Client: The target is a bacterial globin: MVDLTEEQVYARVGEEGFARLVRAFYAQVPGDDILGPMYPPADLDGAEIRLRDFLVGRFGGPPRYVEQRGHPRLRMRHMPFAIDQRARDRWMVLMENALDEARLPHDVTALMREFLDGVATFMINRT

The starting antibody Fv, numbered sequentially along each chain, is: VH: QVQLVQSGAEVKKPGASVKVSCKAFGYDLLYLDIHWVRQAPGQGLEWVGWIYSIFRATNYAQKFQGRVTMTRDTSISTAYMELSRLRSDDTAVYYCARFNDDLGAFDIWGQGTMVTVSS VL: DIQMTQSPSSVSASVGDRVTIACRASESIGNFLNWYQQRPGKAPQLLIYAASNLQSGVPSRFSGSGSGTDFTLTINSLQPEDFATYYCQQSEPDPFTFGGGTKLEIK

Computed backbone of the complex, before any changes:
């Protein structure tokens, strides 16, 4: 069996696959007791676009995030937000729900889950 | 502790290419933002570009656009810089460095790789 | 591209002296300014980040100040190991740029 590589995901699921995933994630955020307060309501649409463009570029699609925003400075840009273990774990709960709802191929879902889980931990900036 | 260990010195003729490696120890390369900086003999530091594995993205100084390629192999924790169509003024020590986003600075540097371009 | 101008290009000083090195950015960079020390034959080492914060392990005789376009590195009571070349570097992303360097020599 040939293992799926990250570069192949975009060809498999296209813009619509990433859009479904990210939309399903952000639909949950306003009602969530941990993550909801962390997102300014006026920036939810912007946050959705940024996460979609990040994932598209990461998984073999057009590099829109970096082309439009330059060097990501990912941790610096999140410094104002208190991201602790509870926030990280809840982020993954909502992301797991979004992965289920997006109905992506099982091999794609597994590869994306592993990456997203690692990134969620990487973003922790409060103990 | 994070350490960056580079490949050995290279001597090349004009028109050739060189590929320098930068192996990371003590941290997953996926999360490392690796920059390349060069220094010609007796000269200052010159930024060449970056590769950031988490974003699967690169950016190069305009001077090197079209001649430099930065890649990585996360399975062996190694980043690479390849410079093509070498000229004598590419003779320099080439450093890889980790950009620490919490500090906004290069806090870990490789030992440097001397690349000499001569006929 | 943001140009970084260092002055002086070299300075001679004695052990125990106080030295200041200036760095000017061609446009405002906030506090996104770093200082590195490079000893002969060695890779650069981070001294100061975000204009004024000492990197771990750096002696307190080093200090940085400034914001916007004008920045200063100060070394109080020079020690023999401080004779090196110093570089400023701005970290407003893409492209990242360095000053031309200041060589600190023993008088």
């Amino acid at each position: 069996m040939v293992d799926l590589t990250e570069e192949q995901v975009y060809a498999r699921v296209g813009e619509e696959g990433f859009a479904r995933l990210v939309r399903a994630f952000y639909a949950q955020v306003p009602g969530d007791d941990i993550l909801g307060p962390m997102y300014p309501p006026a920036d939810l649409d912007g946050a959705e676009i940024r996460l979609r463009d990040f994932l598209v570029g990461r998984f073999g699609g057009p590099p829109r995030y970096v082309e439009q925003r330059g060097h990501p400075r990912l941790r610096m840009r999140h410094m104002p937000f208190a991201i602790d273990q509870r926030a990280r774990d809840r982020w993954m709960v909502l992301m797991e729900n979004a992965l289920d709802e997006a109905r992506l191929p099982h091999d794609v879902t597994a590869l994306m889950r592993e990456f997203l889980d690692g990134v969620a931990t990487f973003m922790i900036n409060r103990t | 502790q994070v350490q960056l260990v580079q490949s050995g010195a290279e001597v090349k003729k004009p028109g050739a290419s060189v590929k320098v490696s930068c192996k990371a120890f003590g941290y997953d390369l996926l999360y490392l933002d690796i920059h390349w900086v060069r220094q010609a003999p007796g000269q200052g530091l010159e930024w060449v570009g970056w590769i950031y594995s988490i974003f699967r993205a690169t950016n190069y100084a305009q001077k090197f656009q079209g001649r430099v390629t930065m890649t990585r192999d996360t399975s062996i924790s190694t980043a690479y810089m390849e410079l093509s169509r070498l000229r004598s003024d590419d003779t320099a020590v080439y450093y890889c460095a980790r950009f620490n986003d919490d500090l906004g600075a290069f806090d870990i540097w490789g030992q440097g790789t001397m690349v000499t371009v001569s006929s | 591209d943001i140009q970084m101008t260092q002055s002086p290009s070299s300075v001679s000083a004695s052990v125990g002296d106080r030295v200041t090195i200036a760095c000017r950015a061609s446009e405002s960079i906030g506090n996104f300014l770093n200082w590195y020390q490079q000893r002969p034959g060695k890779a650069p080492q981070l001294l100061i980040y975000a204009a004024s914060n000492l990197q771990s392990g750096v002696p307190s005789r080093f200090s940085g100040s400034g914001s916007g376009t004008d920045f200063t590195l100060t070394i109080n009571s020079l020690q023999p190991e401080d004779f090196a070349t110093y570089y400023c570097q701005q970290s407003e992303p893409d492209p990242f740029t360095f000053g031309g360097g200041t060589k600190l020599e023993i008088k």

Consultant: All structures and binding effects here are computed predictions, not measurements.

Client: Is VH Y31V + VH R56Y worth synthesizing for tighter binding?

Consultant: No, it is predicted to bind worse. VH V31 still touches target F122 but gives up the tyrosine's contacts with G118 and V119. VH Y56 hydrogen-bonds to target E7, whereas arginine forms salt bridges with E6 and E7. Losing that charge pairing may hurt, though either mutation could be responsible.

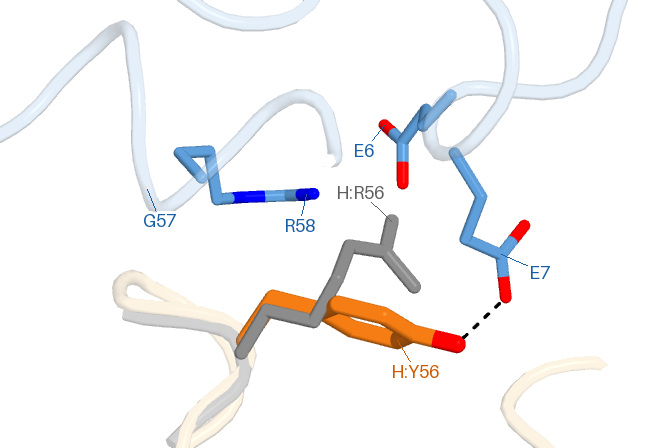
VH R56Y beside target E6, E7, G57 and R58, with the old side chain gray, the new one orange and target residues blue. Only one of the repeated predictions is pictured each time, with dashes for its possible hydrogen bonds; the text counts only contacts that most of the models share.

Client: Is the binder improved by VH W50Y + VH F55V?

Consultant: It appears not; predicted binding worsens. Both mutations shrink CDR-H2 side chains. VH Y50 keeps target H71 but loses V66, while VH V55 gains V66 but no longer reaches Y65 or L74. Valine probably fills this hydrophobic patch less completely.

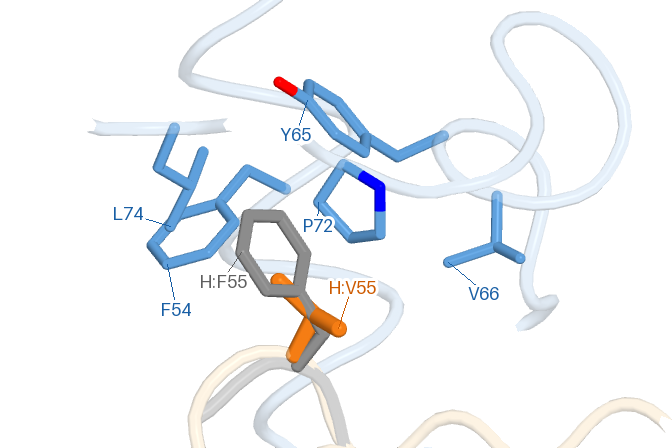
VH F55V among target F54, Y65, V66, P72 and L74.

Client: Assume VH I54W + VH D101F were introduced. Is binding predicted to drop?

Consultant: Yes, sharply. In the template, our best design so far, VH I54 rests against target F115, V119 and F122, while VH D101 pairs with R73 and hydrogen-bonds to the backbone of L74, R75 and M76. The variant cannot be placed reliably, so crowding and lost hydrogen bonds are only plausible explanations.

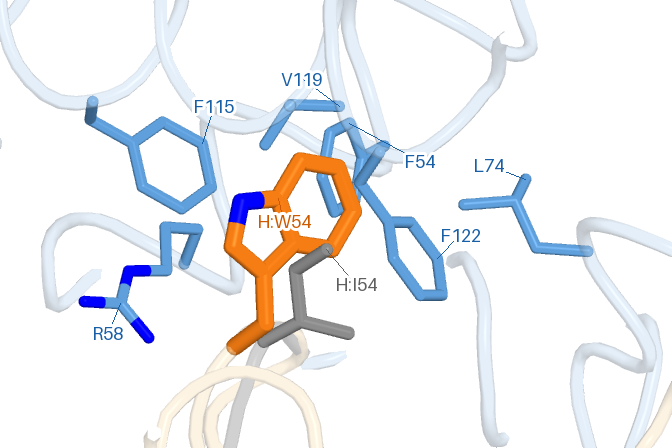
VH I54W overlaid on the template's pose, with target F54, R58, L74, F115, V119 and F122.

Client: Does VH R56Q + VH G104Y weaken or strengthen binding?

Consultant: It weakens predicted binding. VH Q56 hydrogen-bonds to target E7 but cannot form salt bridges. VH Y104 reaches target R73 and M76, where glycine offers almost nothing, yet VH F99 loses R73 and VH D101 loses M76. The added ring may displace its CDR-H3 neighbours.

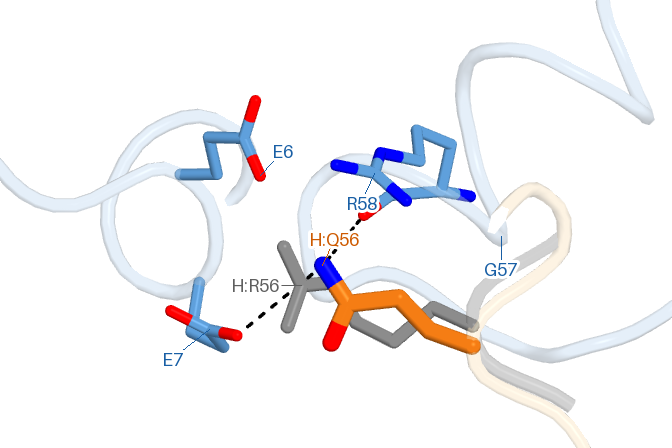
VH R56Q beside target E6, E7, G57 and R58.

Client: Is VH F55N + VH F99D worth making if I want tighter binding?

Consultant: No, it is expected to bind worse. VH N55 touches target F54 and R58 but loses Y65, P72 and L74. VH D99 has no lasting contact, whereas phenylalanine lies against target H71 and R73. Small polar groups seem poor substitutes for these rings.

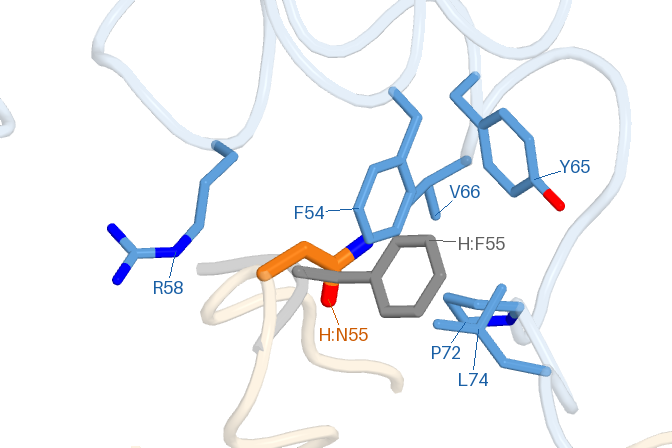
VH F55N among target F54, R58, Y65, V66, P72 and L74.

Client: Is the template improved by VH Y52D + VH I54L?

Consultant: It appears not; modelled binding worsens greatly. VH D52 trades packing against target P72 for a hydrogen bond to H71. VH L54 keeps target F122 but loses F115 and V119, and VH Y31 leaves G118. Leucine's different branching may matter, but so may the missing tyrosine ring.

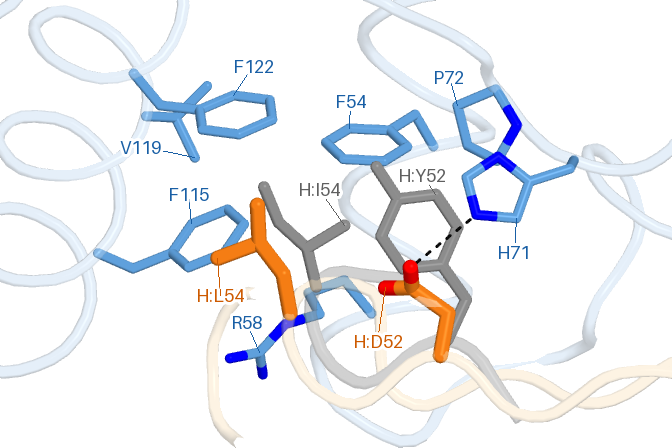
VH Y52D + VH I54L with target F54, R58, H71, P72, F115, V119 and F122.

Client: Suppose VH S53E + VH F55W were introduced. Would predicted binding drop?

Consultant: Yes, steeply. VH E53 lacks the serine's backbone hydrogen bond to target R58, and VH W55 loses Y65. VH Y31 also comes away from target G118 and F122, suggesting that extra bulk in CDR-H2 disturbs the neighbouring loop's fit.

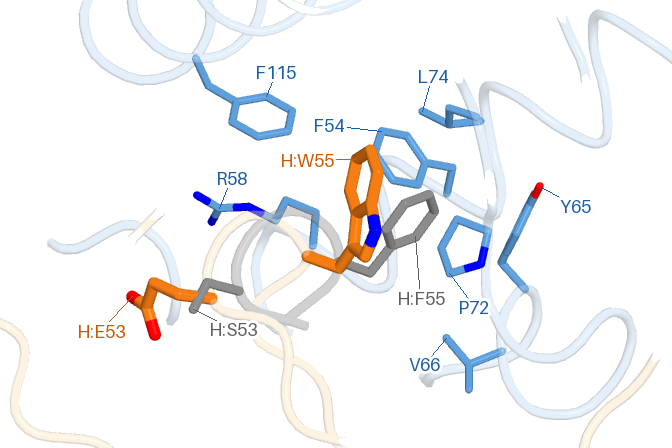
VH S53E + VH F55W with target F54, R58, Y65, V66, P72, L74 and F115.

Client: Does VH Y52A + VH A57P weaken or strengthen binding?

Consultant: It greatly weakens predicted binding. The template's VH Y52 and VH A57 touch target P72 and V66 respectively; the variant has no dependable placement. Alanine removes a ring and proline restricts the backbone, so either could upset CDR-H2.

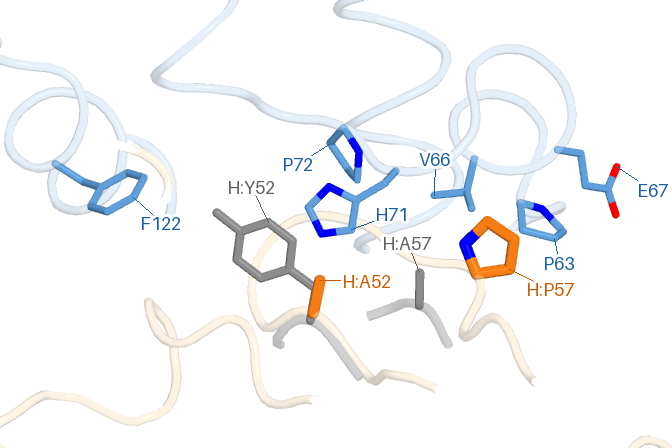
VH Y52A + VH A57P overlaid on the template's pose, with target P63, V66, E67, H71, P72 and F122.

Client: Is VH F55M + VL F96P worth synthesizing for tighter binding?

Consultant: Probably not; predicted binding looks about the same. VH M55 retains target F54, Y65 and P72, and VH I54 takes over L74. Flexible, hydrophobic methionine seems an adequate stand-in for phenylalanine. VL P96 loses target H71 without an evident net cost.

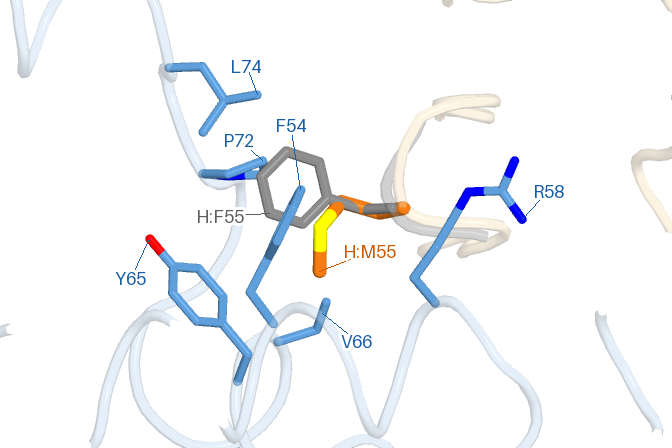
VH F55M among target F54, R58, Y65, V66, P72 and L74.

Client: Is the binder improved by VH L30M + VH S53E?

Consultant: It appears so in the predictions, and this becomes the template. In CDR-H1, VH M30 lies against target G118 and V119, whereas leucine touches F115. VH E53 keeps the backbone hydrogen bond to target R58, and VH I54 adds its own while trading V119 for F54. Methionine's reach may help. Glutamate near arginine could too, but no salt bridge appears, and the same mutation fares badly alongside VH F55W.

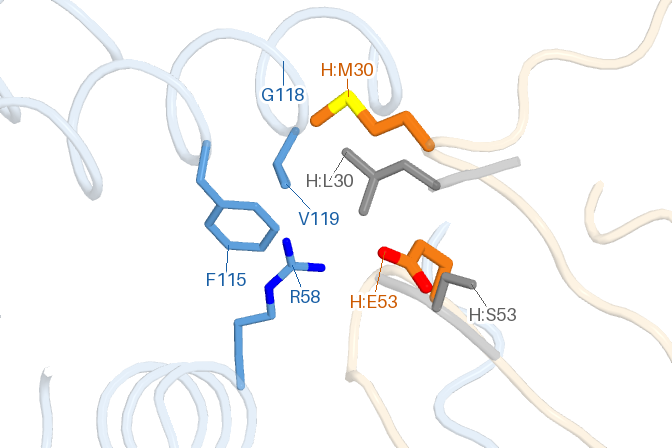
VH L30M + VH S53E with target R58, F115, G118 and V119.

Client: Assume VH D101R + VL F32S were added. Is binding predicted to drop?

Consultant: Yes, by a lot. VH R101 abandons the target's R73 to M76 stretch for F122, and VL S32 loses the phenylalanine's contact with M76. Arginine cannot accept hydrogen bonds as aspartate does, and target R73 and R75 probably repel it.

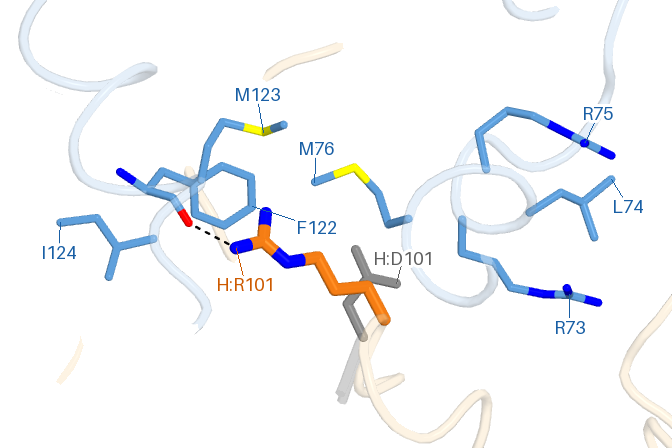
VH D101R with target R73, L74, R75, M76 and F122.

Client: Does VH Y52W + VH D101E weaken or strengthen binding?

Consultant: It markedly weakens computed binding. VH W52 keeps target H71 and P72. VH E101 still bonds to the target backbone, but at R73 to R75 instead of L74 to M76, while VH F99 loses R73. The longer acid may shift the loop, though the contacts hardly explain so large a drop.

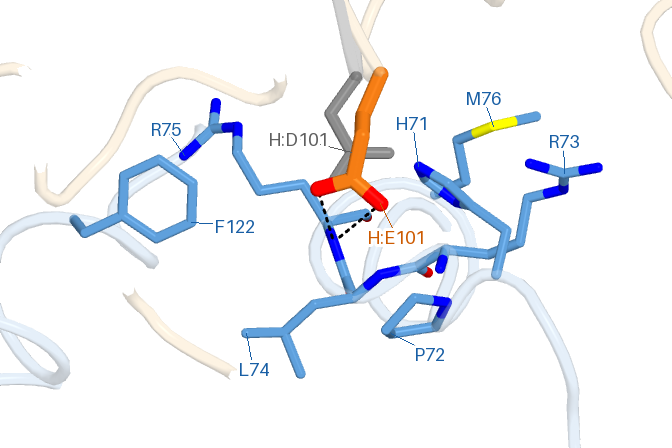
VH D101E with target H71, P72, R73, L74, R75, M76 and F122.

Client: For tighter binding, is VH Y31I + VH G104K worth making?

Consultant: No, it is predicted to bind far worse. VH I31 keeps target F122 but loses the hydrogen bond to G118. VH K104 presses against target M76, which glycine only grazes, while VH D101 and VL F32 lose their hold on it. As in the VH G104Y round, a side chain here seems to displace useful contacts.

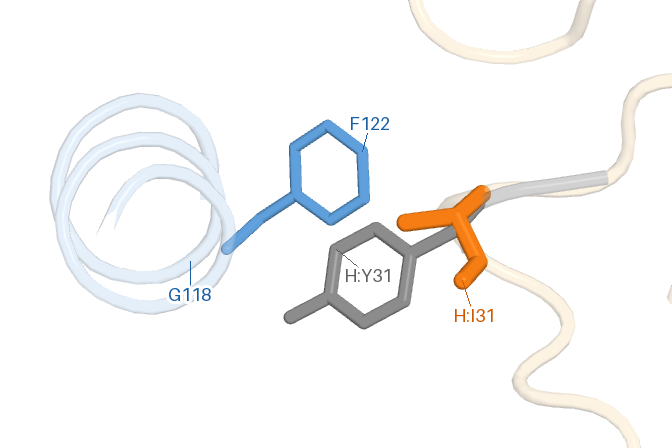
VH Y31I beside target G118 and F122.

Client: Is the template improved by VH F55M + VL E92K?

Consultant: It appears not; predicted binding holds about level, so the template stays. VH M55 keeps target F54, Y65 and P72 but loses V66 and L74. VL K92 replaces a salt bridge to target R73 with a backbone hydrogen bond, suggesting that this bridge is dispensable.

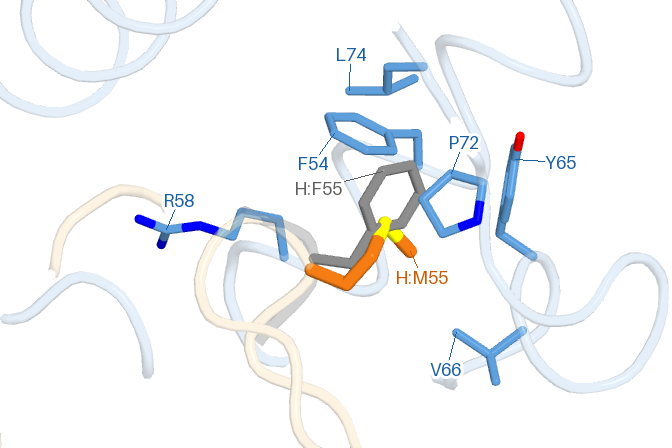
VH F55M with target F54, R58, Y65, V66, P72 and L74.

Client: Suppose VH M30Y + VH D102Q were introduced. Would predicted binding drop?

Consultant: Yes, substantially. VH Y30 leaves target G118 and V119 to touch F115 and hydrogen-bond with E6 and R58. VH Q102 still touches target R75 but loses the salt bridge, and VH D101 loses its bond to M76. Both altered packing and lost charge could contribute.

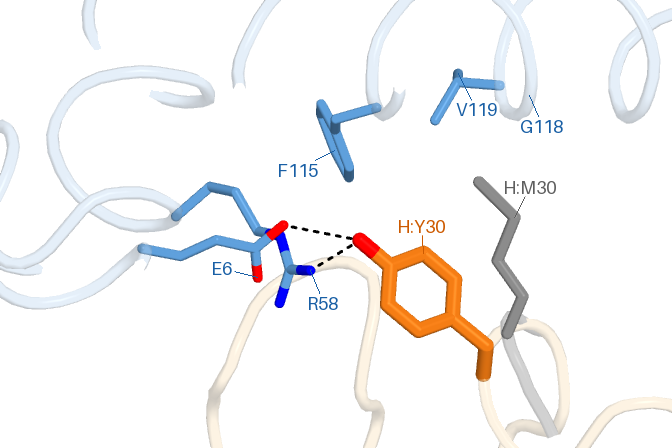
VH M30Y with target E6, R58, F115, G118 and V119.

Client: Does VH Y31T + VL E92D weaken or strengthen binding?

Consultant: It strengthens predicted binding, and both mutations are kept. VH T31 retains target F122 without the hydrogen bond to G118, so that bond appears inessential. The shorter VL D92 keeps the salt bridge to target R73 and also packs against it. VL D94 gains a salt bridge to R73 and a hydrogen bond to the H71 backbone. A closer CDR-L3 fit may explain the gain, although neither mutation is assessed alone.

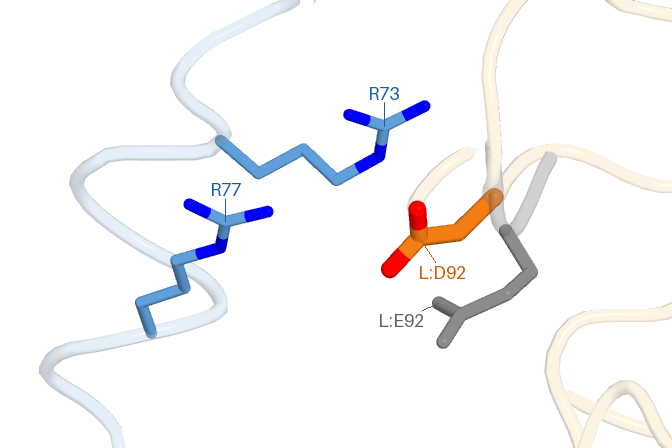
VL E92D beside target R73 and R77.

Client: Which design is best overall?

Consultant: The one carrying VH L30M + VH Y31T + VH S53E + VL E92D. It has a confidently modelled interface and is predicted to bind far better than the start: VH: QVQLVQSGAEVKKPGASVKVSCKAFGYDLMTLDIHWVRQAPGQGLEWVGWIYEIFRATNYAQKFQGRVTMTRDTSISTAYMELSRLRSDDTAVYYCARFNDDLGAFDIWGQGTMVTVSS VL: DIQMTQSPSSVSASVGDRVTIACRASESIGNFLNWYQQRPGKAPQLLIYAASNLQSGVPSRFSGSGSGTDFTLTINSLQPEDFATYYCQQSDPDPFTFGGGTKLEIK

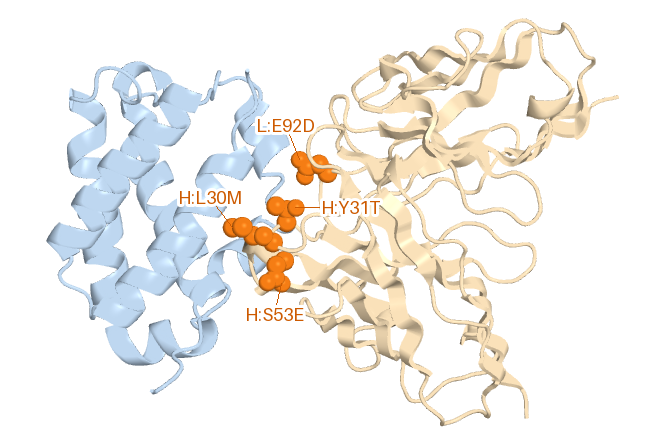
The final complex, with the target pale blue, the binder pale orange and side chains that differ from the start as orange spheres.

Client: What does this target want from a binder?

Consultant: The predictions favor well-fitted hydrophobic packing beside acidic contacts, though paired mutations leave individual preferences uncertain. On the hydrophobic side, they favor VH M30 against target F115, G118 and V119, VH T31 and VH I54 against F122, and phenylalanine or methionine at VH 55 against F54, Y65 and P72. Aromatic VH W50, VH Y52 and VH F99 surround target H71.

For polar contacts, they favor VH D101 against the target's L74 to M76 backbone, VH D102 at R75, VL D92 and VL D94 at R73, and VH R56 at E6. The backbone of VH E53 and VH I54 holds target R58.

They argue against bulk at VH 104, neutral residues at VH 56 or VH 102, small or oversized side chains at VH 55, and replacing VH Y52, VH I54 or VH D101, where even variants with conservative swaps fare far worse.